A tryptophan on a helix of the target, the PNT domain of bovine ETS-related transcription factor Elf-5, offers a broad aromatic surface among charged and polar neighbours. The binder is an antibody Fv that gathers several side chains around it. Every structure and outcome described here comes from prediction rather than measurement.

Target sequence: YPAFEHQTACDSYWTSVHPEYWTKRHVWEWLQFCCDQYKLDANCISFCHFNISGLQLCGMTQEEFMEAAGVCGEYLYFILQSIRSQG

Starting design: VH: QVQLQQSGPRLVRPSQTLSLTCAISGDSITKEFISWSWIRQSPSRGLEWLGRTLYFRQWRDDYAVSVKSRITVNPDTSRNQFTLQLNSVTPEDTALYYCARIPVDYEDEDYDSDYWGQGTLVTVSS VL: QSALTQPASVSGSPGQSITISCTGTSSDVRNLDDVSWYQQHPDKAPKVLLYEVSKRASGVSSRFSGSKSGNTASLTISGLQAEDQADYHCSSPARKEAEVFGGGTKLTVL

Folding the sequences together gives this model.
Amino acid sequence: YPAFEHQTACDSYWTSVHPEYWTKRHVWEWLQFCCDQYKLDANCISFCHFNISGLQLCGMTQEEFMEAAGVCGEYLYFILQSIRSQG
Amino acid sequence: QVQLQQSGPRLVRPSQTLSLTCAISGDSITKEFISWSWIRQSPSRGLEWLGRTLYFRQWRDDYAVSVKSRITVNPDTSRNQFTLQLNSVTPEDTALYYCARIPVDYEDEDYDSDYWGQGTLVTVSS
Amino acid sequence: QSALTQPASVSGSPGQSITISCTGTSSDVRNLDDVSWYQQHPDKAPKVLLYEVSKRASGVSSRFSGSKSGNTASLTISGLQAEDQADYHCSSPARKEAEVFGGGTKLTVL
Repeated sequence: YPAFEHQTACDSYWTSVHPEYWTKRHVWEWLQFCCDQYKLDANCISFCHFNISGLQLCGMTQEEFMEAAGVCGEYLYFILQSIRSQG
Repeated sequence: QVQLQQSGPRLVRPSQTLSLTCAISGDSITKEFISWSWIRQSPSRGLEWLGRTLYFRQWRDDYAVSVKSRITVNPDTSRNQFTLQLNSVTPEDTALYYCARIPVDYEDEDYDSDYWGQGTLVTVSS
Repeated sequence: QSALTQPASVSGSPGQSITISCTGTSSDVRNLDDVSWYQQHPDKAPKVLLYEVSKRASGVSSRFSGSKSGNTASLTISGLQAEDQADYHCSSPARKEAEVFGGGTKLTVL
């Protein structure tokens, strides 16, 4: 099992906050977490397109995710929708 | 306290590369969630963000669309500094150049303000 | 033309309130939920005043406040003082760039 399952306070911070209330730091930590856990290529993600709050992130369409992160954007979009549906 | 000290030439010939250095004291260039940025200012265009490098798990670079084909921002961890390289300059690149330390999240206790270098007026002329 | 439009100049008298606008004119600058404002005195570098529309940077007087409506963000300076005379710049993230700046506004205190 992954050695990083029990992460530091930085990694757990976004997990205790609903995506609509994520800070910019939470958004970036979430992006990196997704890269690590789902083997997404962080070099394909333009972090400047995600220099945004969770509220703005939740307003992005699937097309906008793909524009910002290519193939990784599709996965990020659906991961985000999954988190949002769990409440 | 955090201070940014700029250095580099003030006169550059057209078609050459403009190179500027920003030395950091009072902070580490590897501090996470800090945009180590280059911004220039001219009377005709005002402030113009050029690009930045940032450390978060890895170095991440972002550049303005207008200069993306010509710009590089490089961190140098051993000297605690970062550089601007702007290739193929023209007189339109004449400006006052600033380096800046801009936190991604100002609400972090460690990142309560921005810090800027003193500015370097660079003239691109024959 | 900048994606963020500011008036070139504004003026006010000591003790008055003034407002400086910053309007998004491009689809690349959306929602203005993340506008920052910078103050720049002559011969000095800019310094952040506000971030995320209305949040004050550390040490910034409560005389400085920010708001937005639609595609326009506003910086309001109440109780205007002589030392408020400076250039004011707005900035925002854009779709394809981490930051874009407005053209700047010169505030004169008469």

Binder residues carry the prefix VH or VL, and residues without one belong to the target. Numbering runs sequentially along each chain and follows no antibody scheme.

At the start, VH Phe33, VH Leu54 and VH Phe56 surround that tryptophan, Trp28. Salt bridges flank the patch, joining VH Arg57 to Asp36, VH Asp108 to Arg25, VL Asp34 to Lys24, and VL Arg95 to Glu64 and Glu67. Each variant is built on, and compared with, the best design so far, called the working design.

The binder with VH R60Y and VL K96S is predicted to be comparable to the starting design. In CDR-H2, VH Arg60 hydrogen-bonds to Gln32 and lies against Phe47; the tyrosine does both and also reaches Trp28. VL position 96, in CDR-L3, only grazes His49 with either residue. Losses elsewhere, including the salt bridge from VH Asp108 to Arg25, may offset the added packing. Neither substitution is kept.

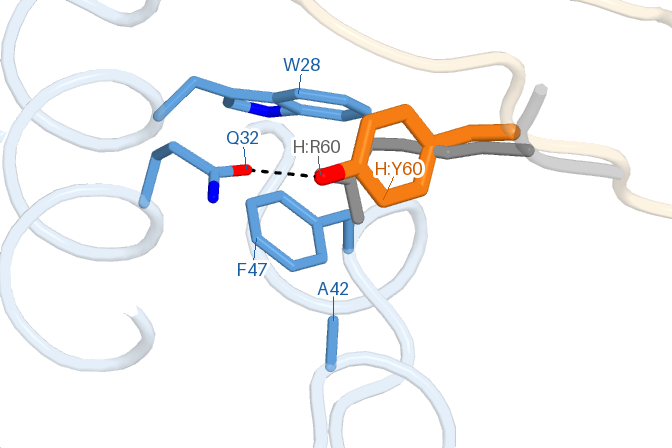
VH R60Y beside Trp28, Gln32, Ala42 and Phe47, with the old side chain gray, the new one orange and target residues blue. Each close-up shows one of several predicted models, with close polar atoms joined by dashes; some don't hold up in repeat predictions, and the text doesn't count them.

With VL K96S alone, predicted binding improves slightly. The serine brushes His49 just as the lysine does, so the contacts do not explain the small gain. This variant becomes the working design.

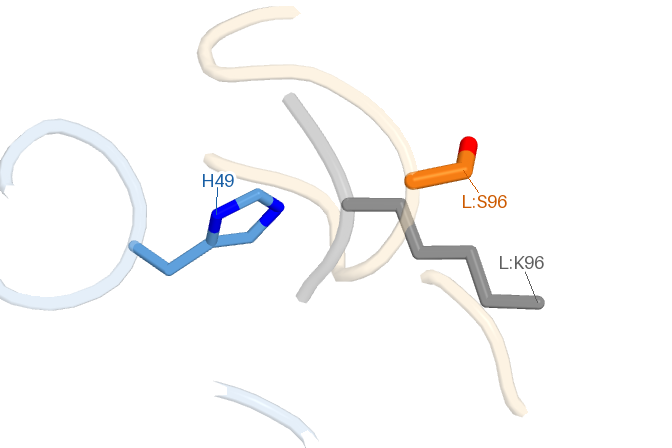
VL K96S beside target His49.

The likely effect of VH L54W with VL A98Y is that binding gets weaker. In CDR-H2, the tryptophan keeps the leucine's contact with Trp28 and adds Phe47, while the CDR-L3 tyrosine merely skims Cys48 and Asn51. However, VH Phe33 loses Trp28, VH Phe56 loses Phe47, and the VH Arg57 salt bridge breaks. The large indole may be displacing useful neighbours, though the two substitutions cannot be judged separately. Both are dropped.

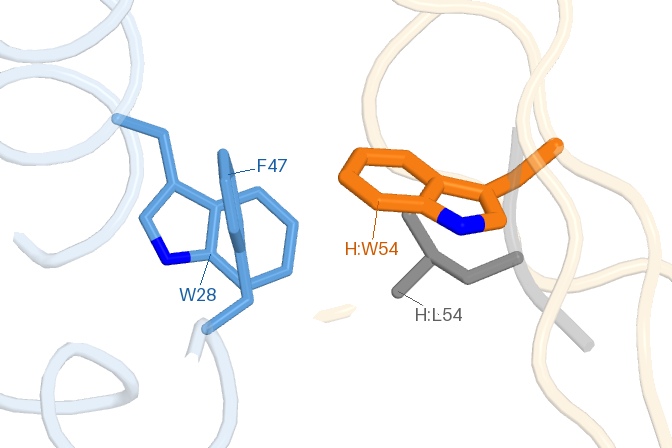
VH L54W with target Trp28 and Phe47.

Together, VH E107D/E109P and VL V29P/E99L leave predicted affinity about the same. None of the original side chains holds a steady contact. In CDR-H3, VH Asp107 now meets Thr8 through packing and a backbone hydrogen bond, and VH Pro109 rests on Cys10. VL Pro29 in CDR-L1 just reaches Glu64, and VL Leu99 in CDR-L3 stays clear. These peripheral contacts seem to add little, and the working design stands.

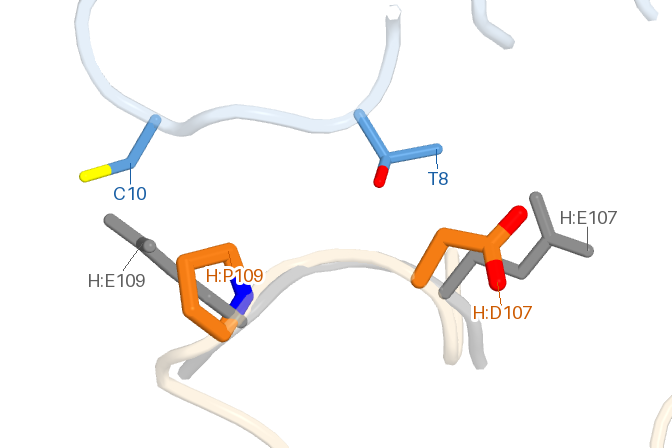
VH E107D/E109P with target Thr8 and Cys10.

The modelled grip of the VL R30G/E99L variant neither tightens nor loosens. These CDR-L1 and CDR-L3 positions have no lasting contact before or after, which fits the result, although VH Val104 slips off Lys24 and VL Asp33 off Gln56. The pair is not carried forward.

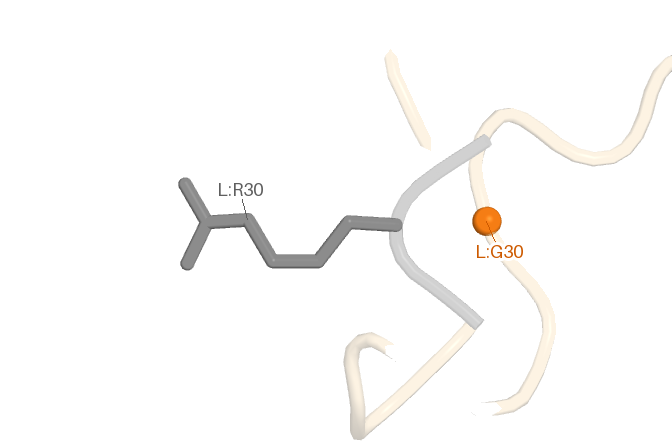
VL R30G, with no target residue close enough to be drawn.

For VH F56Y/R60S/D108L with VL S96Y, predicted affinity is compromised. In CDR-H2, VH Tyr56 retains Glu29 and Gln32 but gives up the phenylalanine's contacts with Trp28 and Phe47. VH Ser60 touches Trp28 but loses Phe47 and the hydrogen bond to Gln32. In CDR-H3, VH Leu108 lies against Arg25 but cannot pair with its charge as aspartate does. These losses plausibly outweigh the new packing of VL Tyr96 on His49 and its hydrogen bond to Glu67. The variant is set aside.

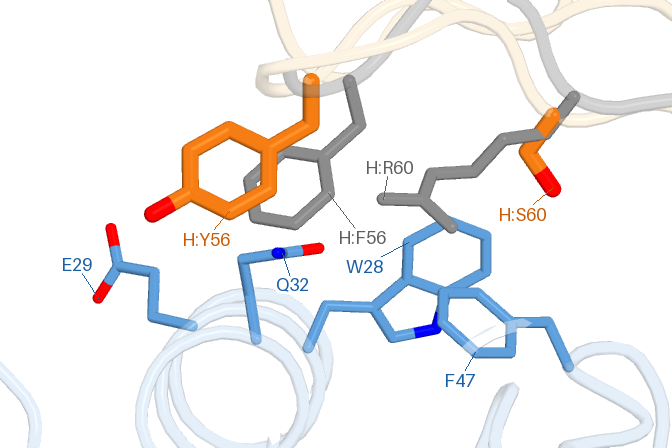
VH F56Y/R60S with target Trp28, Glu29, Gln32 and Phe47.

The binder with VH F33Y and VL R95G is predicted to be stronger than the working design. In CDR-H1, VH Tyr33 preserves the ring's packing on Arg25 and Trp28 and adds a hydrogen bond to Glu29. In CDR-L3, glycine surrenders the arginine's salt bridges to Glu64 and Glu67 and its backbone hydrogen bond to His49. Exposed salt bridges often contribute little because water competes for the charges, which may be why the loss is affordable. Either substitution could be responsible for the gain, and both are kept.

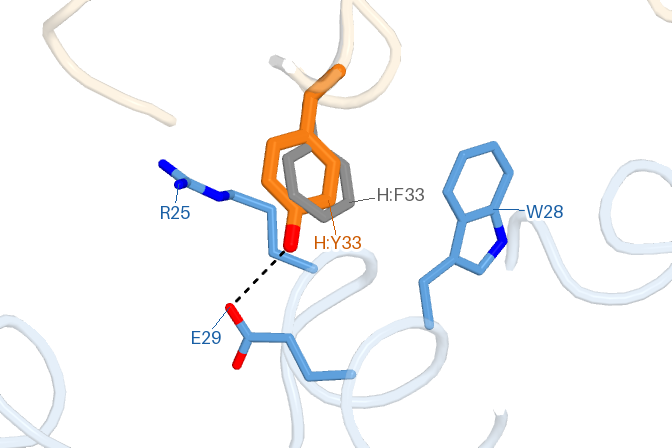
VH F33Y with target Arg25, Trp28 and Glu29.

With VH R60Y and VL E52W, predicted binding deteriorates sharply. Here VH Tyr60 contacts Phe47 alone, missing Trp28 and losing the hydrogen bond to Gln32. In CDR-L2, VL Trp52 settles against Lys24 and Ser53, where glutamate hardly reaches Lys24. Meanwhile VH Val104 shifts from Trp28 to Lys24, and VH Glu107 approaches the like-charged Glu5. One possibility is that tyrosines at VH 33 and VH 60 fit poorly together around Trp28. The working design is unchanged.

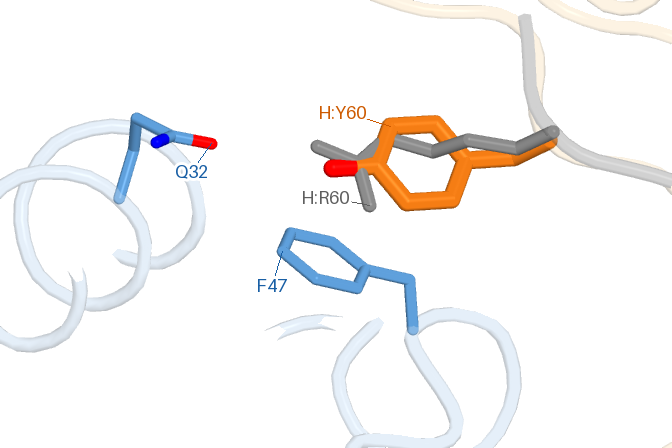
VH R60Y with target Gln32 and Phe47.

The expected effect of VH Y33F/R60Y is weaker binding. With phenylalanine back at VH 33, VH Tyr60 again engages Trp28, Phe47 and Gln32. VH Phe33 gains Lys24 but has no hydroxyl for Glu29, and VH Arg57 loses both its packing on Gln32 and its salt bridge to Asp36. A new bridge from VH Glu32 to Arg25 apparently does not compensate, and the variant is dropped.

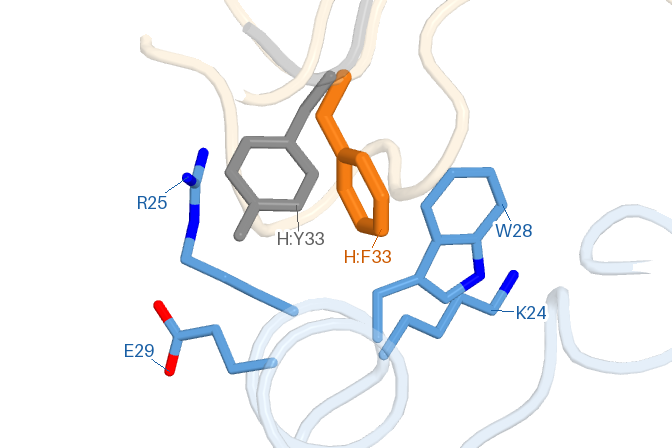
VH Y33F with target Lys24, Arg25, Trp28 and Glu29.

Combining VH Y33F/R60Y with VL E52W/P93A compromises computed affinity. VH Phe33 and VH Tyr60 make the same contacts as in the preceding variant, and VL Trp52 lies on Lys24 and Ser53. VL position 93, in CDR-L3, has no steady contact as proline or alanine. The missing bond to Glu29 could matter, as could a loop loosened by losing its proline, but the contacts do not settle it. Nothing is carried forward.

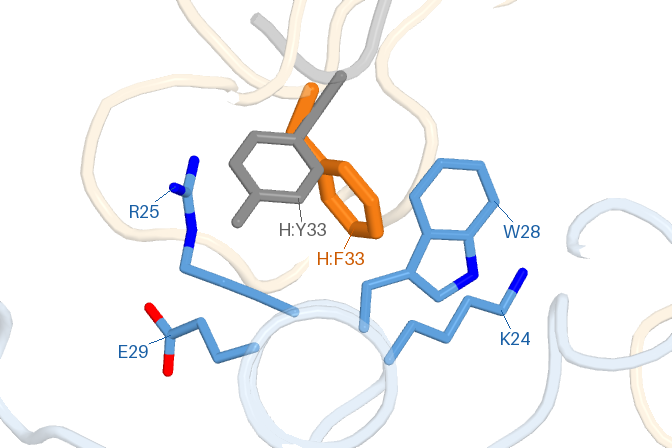
VH Y33F in this combination, beside target Lys24, Arg25, Trp28 and Glu29.

The predicted grip of the variant with VH Y33F/Q58E/R60Y and VL E52W tightens. VH Phe33 spans Lys24, Arg25 and Trp28, while VH Tyr60 covers Trp28 and Phe47 and hydrogen-bonds to Gln32. VL Trp52 now rests on Lys24 and Gln56. VH Glu32 pairs with Arg25, and the bridge from VH Arg57 to Asp36 survives.

This differs from the preceding variant only in having VH Glu58 and retaining VL Pro93. The CDR-H2 glutamate has no steady contact, whereas glutamine brushes Asn43, so any benefit from it is probably indirect. The whole set enters the working design.

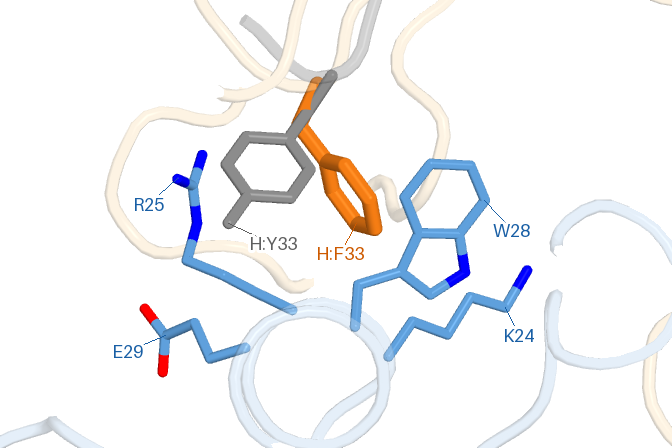
VH Y33F shown against target Lys24, Arg25, Trp28 and Glu29.

For VH V104Y with VL P93L, computed affinity is reduced. The CDR-H3 tyrosine keeps valine's backbone hydrogen bond to Lys24, presses against Lys24, Arg25, Trp28 and Asn51, and hydrogen-bonds to Trp28 and Asn51. VL Leu93 also meets Asn51, which proline only grazes. Yet VH Glu32 and VH Phe56 lose Arg25, and VH Phe33 loses Lys24. Crowding, or removal of the proline, may cost more than the new contacts return. Neither substitution is kept.

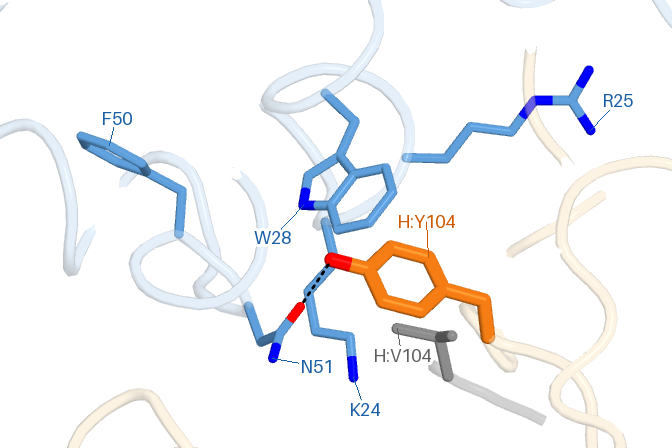
VH V104Y with target Lys24, Arg25, Trp28, Phe50 and Asn51.

The binder with VL S54N is modelled as comparable to the working design. This CDR-L2 position stays off the target with either side chain. Elsewhere, VH Asp108 picks up His6 and VH Glu109 nears the like-charged Glu5, with no evident net effect. The serine stays.

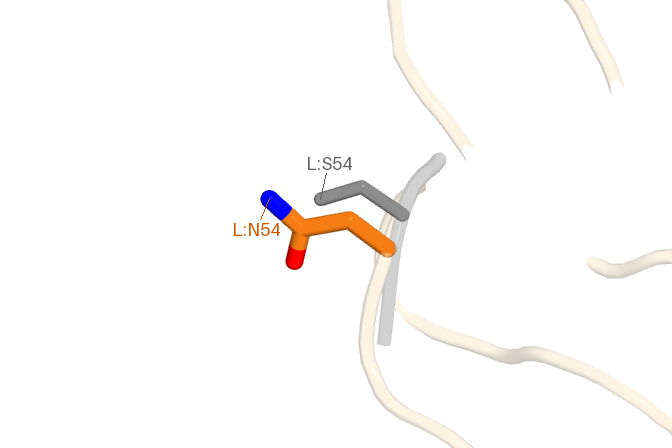
VL S54N, with no target residue near enough to show.

With VH E107D/E109S and VL W52E/A98L, predicted binding persists essentially unchanged. Neither CDR-H3 position engages the target before or after. VL Glu52 exchanges tryptophan's packing for a salt bridge to Lys24, while VL Asp34 loses its own bridge to that lysine. Likewise, VL Leu98 gains Cys48 as the framework residue VH Asp62 loses it. These trades seem to cancel, and the working design stands.

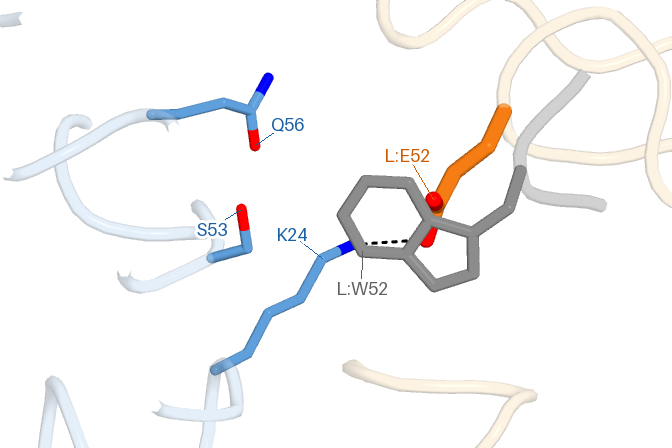
VL W52E with target Lys24, Ser53 and Gln56.

The predicted effect of VL P93A alone is that binding gets weaker. Both side chains only graze Asn51, but VL Trp52 and VH Asp105 lose their packing on Lys24, even as contacts form elsewhere. Because proline restricts the backbone, a reasonable inference is that it holds CDR-L3 in a shape that supports the surrounding loops. That fits the other variants lacking it, which are also predicted to bind less well. The proline is retained.

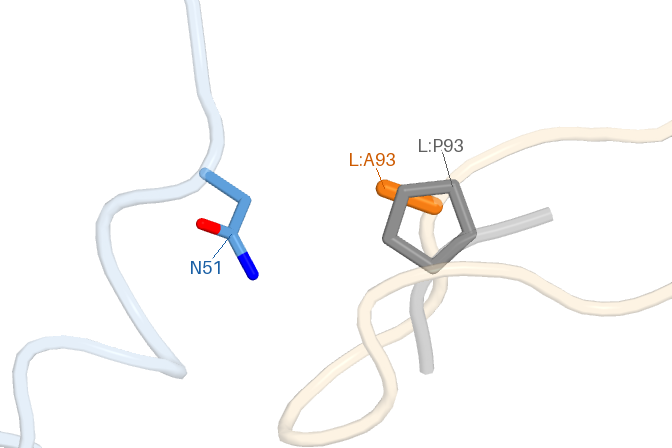
VL P93A beside target Asn51.

The best design overall carries VH Q58E/R60Y and VL E52W/R95G/K96S, with VH 33 back to its original phenylalanine. It is predicted to bind far better than the start, through a confidently modelled interface.

Final design: VH: QVQLQQSGPRLVRPSQTLSLTCAISGDSITKEFISWSWIRQSPSRGLEWLGRTLYFREWYDDYAVSVKSRITVNPDTSRNQFTLQLNSVTPEDTALYYCARIPVDYEDEDYDSDYWGQGTLVTVSS VL: QSALTQPASVSGSPGQSITISCTGTSSDVRNLDDVSWYQQHPDKAPKVLLYWVSKRASGVSSRFSGSKSGNTASLTISGLQAEDQADYHCSSPAGSEAEVFGGGTKLTVL

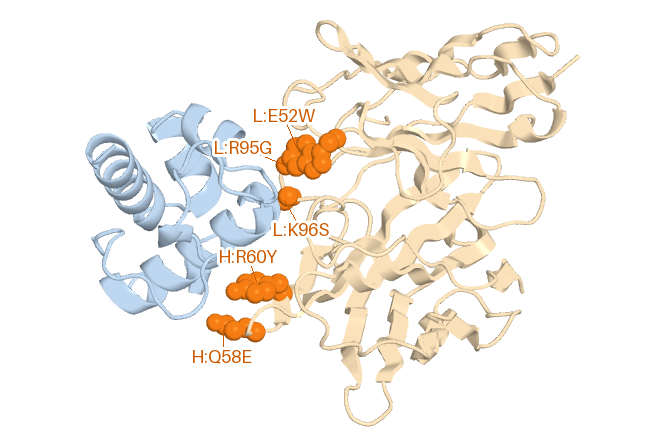
The final complex, with the target pale blue, the binder pale orange and side chains that differ from the start as orange spheres.

The predictions favor a closely fitted, largely aromatic cover for Trp28, formed by VH Phe33, VH Leu54, VH Phe56 and VH Tyr60, the last also reaching Phe47 and Gln32. That tyrosine depends on context: it is part of an improvement only alongside VH Phe33, VH Glu58 and VL Trp52. Around this core, the favored design matches charges, with VH Arg57 facing Asp36, VH Glu32 and VH Asp108 facing Arg25, and VL Asp34 facing Lys24. VL 52 appears able to meet Lys24 with either an aromatic or an acidic side chain. In CDR-L3, the predictions favor proline at VL 93 and accommodate small residues at VL 95 and VL 96.

They argue against replacing that proline and, less certainly because the substitutions come in groups, against bulkier residues at VH 54 or VH 104, tyrosines at both VH 33 and VH 60, and changes that pull VH 56 off Trp28 or break the salt bridge to Asp36.